User: A tryptophan sits on a strand of my target, a GCN5-related N-acetyltransferase from Klebsiella, amid aromatic and acidic side chains. What does this site want from an 82-residue minibinder?

Target: MRIRPGRASDYPRLRQLFLDARLASWTWLNGDQWRLEDFDAVVQDEQLWVAECGDVLAGFASVWVIDNFLHNLFVDPQWQGKGVGSLLLEQVQRSFKRSGTLKCLSRNENALRFYQHHGWKLEAQGASPDGDYWLMRYTQP

Starting binder: LPKRLLEEAVVDGRRVKIYQQAPIIWRVDVPPGATREEVREIAKKVARRLGLDPISLLIYIREKSPEEGWSVKLVKGPFAKI

Modelled complex:
Amino acid sequence: MRIRPGRASDYPRLRQLFLDARLASWTWLNGDQWRLEDFDAVVQDEQLWVAECGDVLAGFASVWVIDNFLHNLFVDPQWQGKGVGSLLLEQVQRSFKRSGTLKCLSRNENALRFYQHHGWKLEAQGASPDGDYWLMRYTQP
Amino acid sequence: LPKRLLEEAVVDGRRVKIYQQAPIIWRVDVPPGATREEVREIAKKVARRLGLDPISLLIYIREKSPEEGWSVKLVKGPFAKI
Repeated sequence: MRIRPGRASDYPRLRQLFLDARLASWTWLNGDQWRLEDFDAVVQDEQLWVAECGDVLAGFASVWVIDNFLHNLFVDPQWQGKGVGSLLLEQVQRSFKRSGTLKCLSRNENALRFYQHHGWKLEAQGASPDGDYWLMRYTQP
Repeated sequence: LPKRLLEEAVVDGRRVKIYQQAPIIWRVDVPPGATREEVREIAKKVARRLGLDPISLLIYIREKSPEEGWSVKLVKGPFAKI
């Protein structure tokens, strides 16, 4: 399993991965309006990291570099539980010069534990129509 | 990436261009002269103009240059990944 910068040739597979991962992971949301082309616009102007194994892309992360904001971290459902998310997150953390942030729904206790295990700390709470969320921060040691 | 102009509007005295780039993504071009804080307030007002709740959006603000102004990306959708 290798983590590398994403490139344009990855997009056909990443479009499908992004749609499939959202549908599998966010079952409480209405996904009827989600489209394959959402991926391109979502990651535009962001740093893209991909996890690859041979010809398979197992996941990706995207970062809004101006704010060091981790926007997306998705693992293909078939690759979950195999450490792919940790490899992607560790690469993102190494790319921060000092600190970075993310927003995680408070109801997503598994994701909160995952980020906390990797050194992210709860910084502030907010509310949204999709539920309450935590702003979390990672700071370089 | 391609985007479709939805409208041009005056928001807080500044002429902005509002685009849709994807079903859950909008772009807003703000002319030069605004501060980052002013652009953030414009972005929230544009969101409301679009029928969106600013609290549920990710609002990304980038100054292209002092001469070109600002590019705003509005992303509707769930937060939290994995």

Advisor: That is the target's Trp64, with Phe69, His71, Asp45 and Glu46 nearby. All structures and binding outcomes here come from computation, and none is measured.

User: The first trial pairs L1F with D53A, both in binder loops. Leu1 rests against the target's Asp40, Ala41 and Gln44, while Asp53 has no consistent partner. What happens?

Advisor: The pair ranks lower than the start. The prediction cannot place this binder reliably, so contacts cannot show which edit is responsible.

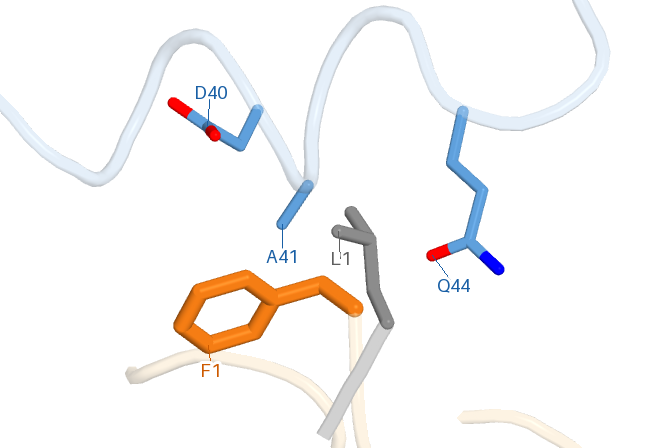
L1F beside target Asp40, Ala41 and Gln44, with the old side chain gray, the new one orange and target residues blue. Here and below, any dashes link polar atoms that lie close in one sampled model; a bond that most other predictions lack is treated as absent in the text.

User: And L1F alone, against those same target residues?

Advisor: It also scores below the start, again without a dependable pose. A rigid ring may fit this spot less well than leucine, so Leu1 stays.

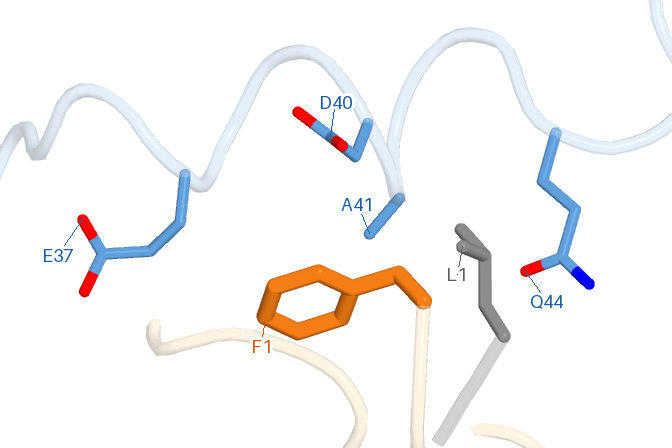
L1F with target Glu37, Asp40, Ala41 and Gln44.

User: How about R27T with G77P? The binder's Arg27, on strand 3, hydrogen-bonds to target Gln44 and forms a salt bridge with Asp45. Its loop residue Gly77 grazes target Asp130.

Advisor: The predicted effect is negative, and the pose is uncertain. Threonine may be too short for arginine's partners, or proline may strain the loop, but this trial cannot separate the two.

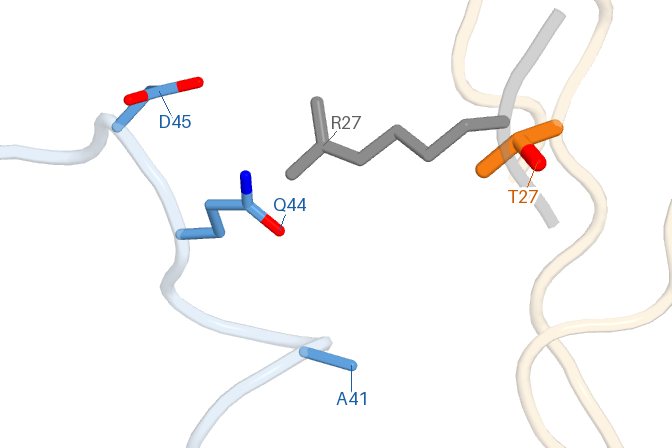
R27T near target Ala41, Gln44 and Asp45.

User: On binder strand 4, Arg62 also forms a salt bridge with target Asp45, and lies against Trp64 and Ile66. What does R62Q do?

Advisor: It ranks about level with the start and is not kept. Glutamine loses the salt bridge but retains both packing partners, suggesting that the charge matters little here.

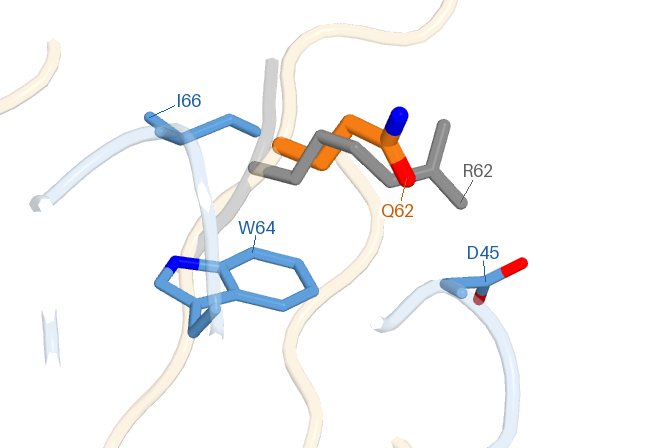
R62Q among target Asp45, Trp64 and Ile66.

User: Tyr60, on the same strand, touches the target's Trp64, Phe69 and His71 and hydrogen-bonds to that histidine. What about Y60I?

Advisor: It ranks lower, leaving the start as the best design so far. No trustworthy pose emerges, so the contacts offer no explanation.

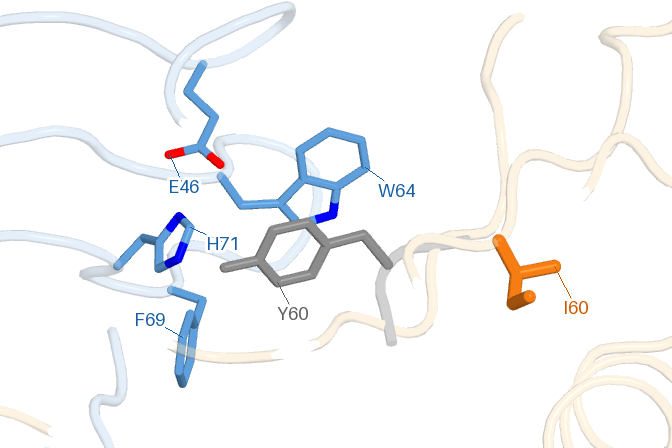
Y60I laid onto the earlier design's pose, with target Glu46, Trp64, Phe69 and His71.

User: Suppose R27K and Y60L come together, replacing the arginine that reaches target Gln44 and Asp45 and the tyrosine on the aromatic patch?

Advisor: This scores far above the start, and both edits carry forward. Lys27 keeps the hydrogen bond to target Gln44 without the salt bridge. Leu60 touches only target Trp64, which the binder's Lys73 now contacts too. The smaller residue may let the binder settle differently around the tryptophan, though this trial alone credits neither edit.

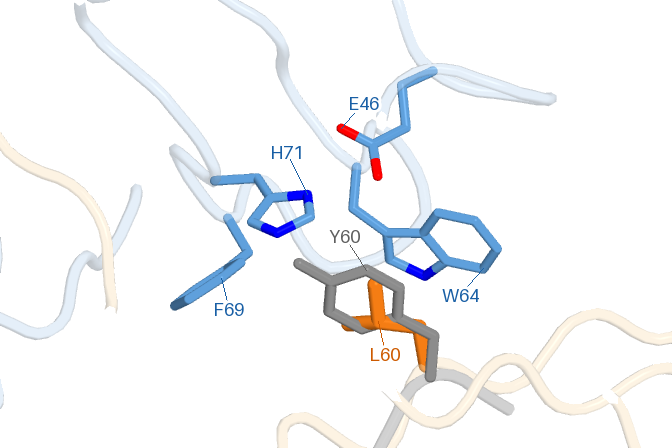
Y60L facing target Glu46, Trp64, Phe69 and His71.

User: Ile25, on binder strand 3, sits against Ala41 and Val42 of a target helix. How does I25V fare?

Advisor: The predicted effect is large and positive, making this the best design so far. Valine keeps both partners, and the binder's neighboring Ile24 gains contacts with target Gln33, Asp38 and Val42. Binder Lys73 loses its hydrogen bond to the backbone of target Ala41. Removing a methyl group probably lets this stretch lie more snugly along the helix.

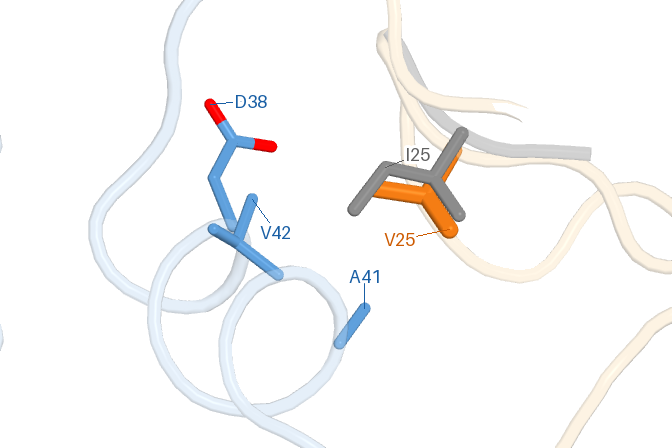
I25V against target Asp38, Ala41 and Val42.

User: What of I55S, where a binder loop's isoleucine leans on target Ser128?

Advisor: It ranks higher and is carried forward. Serine only brushes the target's Ala127, Ser128 and Pro129. A small polar residue may suit this loop edge better than a bulky hydrophobic one, although no new firm contact explains the gain.

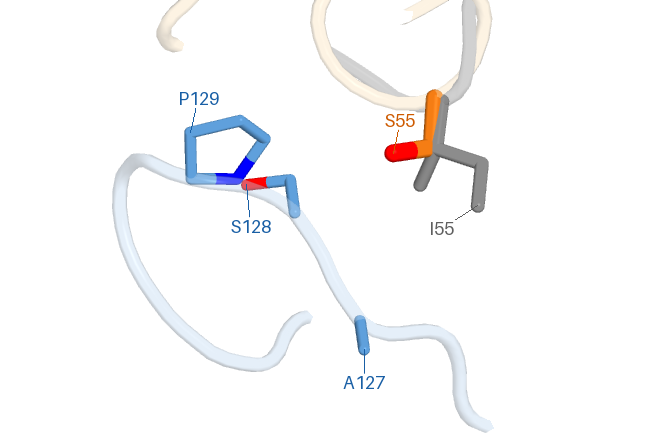
I55S alongside target Ala127, Ser128 and Pro129.

User: The binder's terminal Ile82 nestles against target Leu73, Ala111 and Phe114, and shares a backbone hydrogen bond with Leu73. Does I82M change things?

Advisor: The ranking hardly moves, so Ile82 stays. Methionine keeps all of that except the Ala111 contact. Nearby, binder Ala80 replaces Lys81 against target Trp26, and Lys81 gains hydrogen bonds with target His71 and Asn108. The pocket seems to accept either hydrophobic side chain.

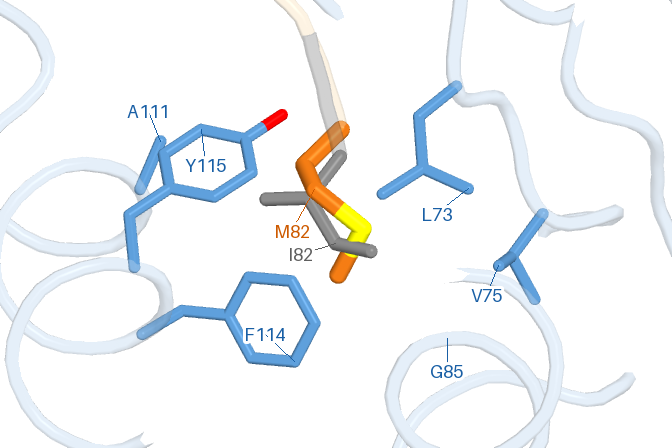
I82M among target Leu73, Val75, Gly85, Ala111, Phe114 and Tyr115.

User: Binder Leu60 currently contacts target Trp64. What follows from L60R?

Advisor: It scores below the best design so far. Arginine still meets Trp64, but binder Lys73 loses both that tryptophan and its salt bridge with target Glu46, while regaining the Ala41 backbone bond. Farther off, binder Pro78 gains target Arg22, and binder Lys81 loses target Phe74. A long, positively charged neighbor may be displacing Lys73.

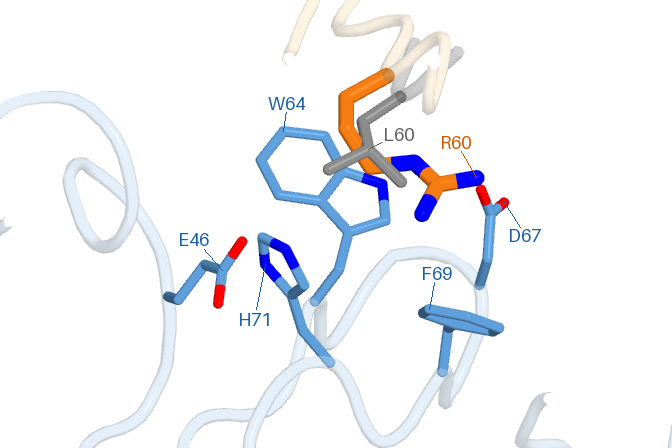
L60R with target Glu46, Trp64, Asp67, Phe69 and His71.

User: In the binder's tail, Lys81 lies against target Trp26, Phe74 and Leu105, and its backbone hydrogen-bonds to Tyr115. And K81I?

Advisor: The predicted effect is roughly neutral, and lysine remains. Isoleucine preserves everything but the Leu105 contact, so this position probably contributes through its hydrocarbon portion and backbone more than its charge.

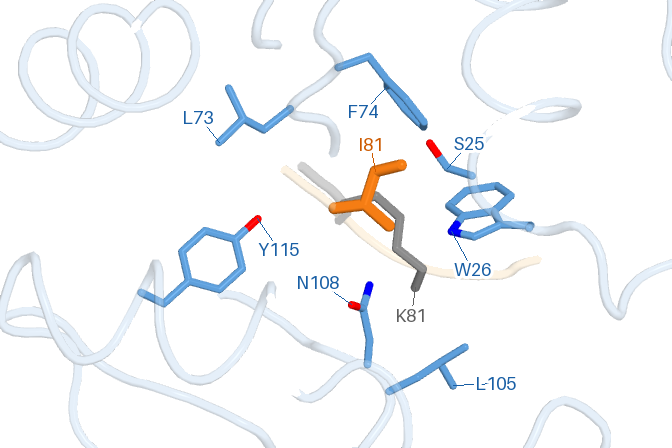
K81I near target Ser25, Trp26, Leu73, Phe74, Leu105, Asn108 and Tyr115.

User: What if L60M replaces the leucine on target Trp64?

Advisor: The two score about alike, and leucine is retained. Methionine reaches target Phe69 and His71 as well as Trp64. Its flexible chain appears to fit, but the extra contacts bring no predicted benefit.

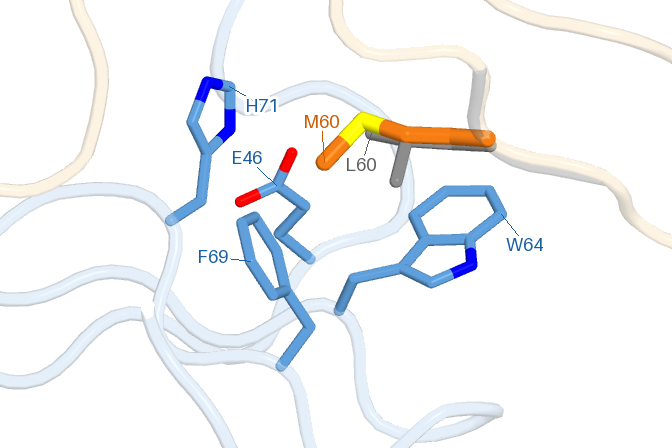
L60M beside target Glu46, Trp64, Phe69 and His71.

User: And L60Y, swapping that leucine against Trp64 for the starting tyrosine?

Advisor: It ranks far lower than the best design so far. Tyrosine touches target Trp64, Phe69 and His71 again and restores the histidine hydrogen bond, while binder Lys73 leaves Trp64 and bonds to the Ala41 backbone. The ring may hold the binder in a less favorable position. This isolates leucine's advantage over tyrosine in the current design and suggests that Y60L contributes to the gain seen together with R27K.

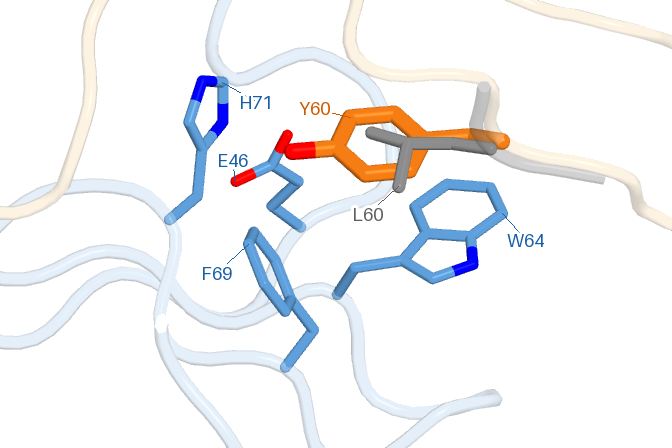
L60Y facing target Glu46, Trp64, Phe69 and His71.

User: Binder Ser55 skims target Ala127, Ser128 and Pro129. How does S55H compare?

Advisor: It ranks about the same, so serine stays. Histidine touches that loop just as lightly. Since a larger polar residue is tolerated, polarity may matter more than size here.

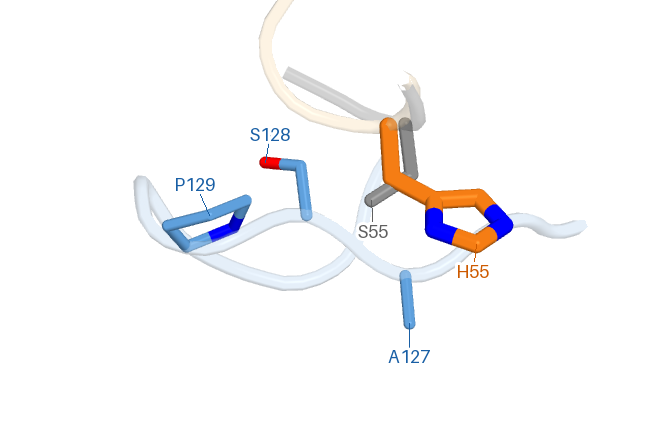
S55H next to target Ala127, Ser128 and Pro129.

User: L60E puts an acid where leucine meets target Trp64. What is predicted?

Advisor: There is little change in rank, and the edit is not kept. Glutamate contacts target Trp64 and Glu46, despite the latter's like charge. Binder Lys73 loses both of those partners and regains the Ala41 backbone bond, and binder Pro78 leaves target Trp26. Meanwhile, binder Ser55 gains a hydrogen bond to the backbone of target Ala127 and contact with Ser128, which may compensate. The Lys73 shift alone therefore cannot explain why arginine and tyrosine rank lower.

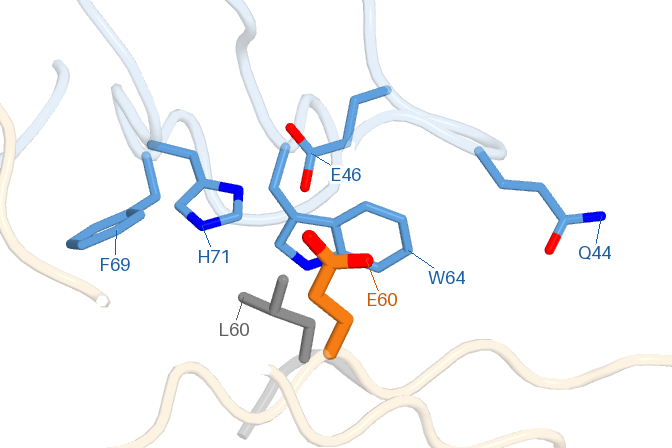
L60E among target Gln44, Glu46, Trp64, Phe69 and His71.

User: What about L60I, exchanging the leucine on target Trp64 for its isomer?

Advisor: That scores far below the best design so far. Isoleucine still touches Trp64, binder Lys73 trades that tryptophan for the Ala41 backbone bond, and binder Phe79 gains target Leu105. These contacts do not explain so large a drop. Shape is a plausible cause: isoleucine branches right beside the backbone, whereas leucine, methionine and glutamate do not.

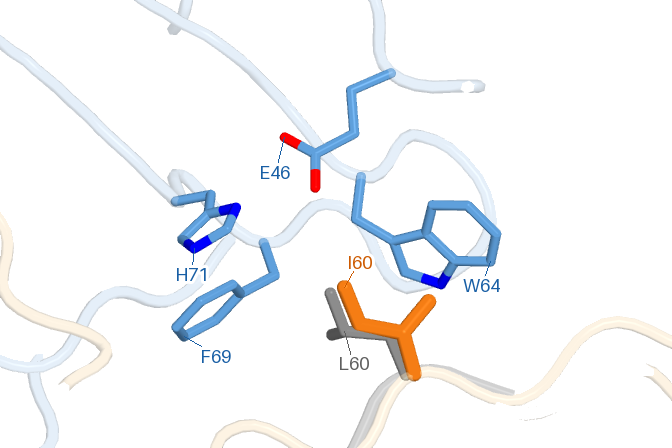
L60I with target Glu46, Trp64, Phe69 and His71.

User: Which design ranks highest overall?

Advisor: The one carrying I25V, R27K, I55S and Y60L. It scores far above the start, and its interface is predicted with confidence.

Its sequence: LPKRLLEEAVVDGRRVKIYQQAPIVWKVDVPPGATREEVREIAKKVARRLGLDPSSLLILIREKSPEEGWSVKLVKGPFAKI

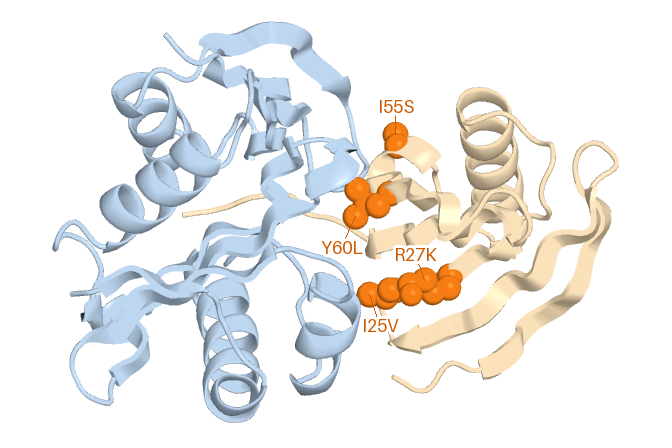
The whole final complex, with the target pale blue, the binder pale orange and side chains that differ from the start as orange spheres.

User: So what does this target want from a binder?

Advisor: The predictions favor shape fit over added contacts. At binder position 60, facing target Trp64, they favor leucine, with methionine and glutamate about level. They prefer valine to isoleucine at position 25, against target Ala41 and Val42, and a polar serine or histidine at 55. Lysine at 27 keeps the bond to target Gln44, though its own contribution is untested.

The modelled interface also runs through binder Lys73, paired with target Glu46, and the tail, whose backbone bonds to target His71, Leu73, Lys103 and Tyr115. The binder can carry isoleucine or methionine at 82, lysine or isoleucine at 81, and arginine or glutamine at 62. The predictions argue against phenylalanine at 1, isoleucine at 55, R27T combined with G77P, and arginine or especially tyrosine or isoleucine at 60.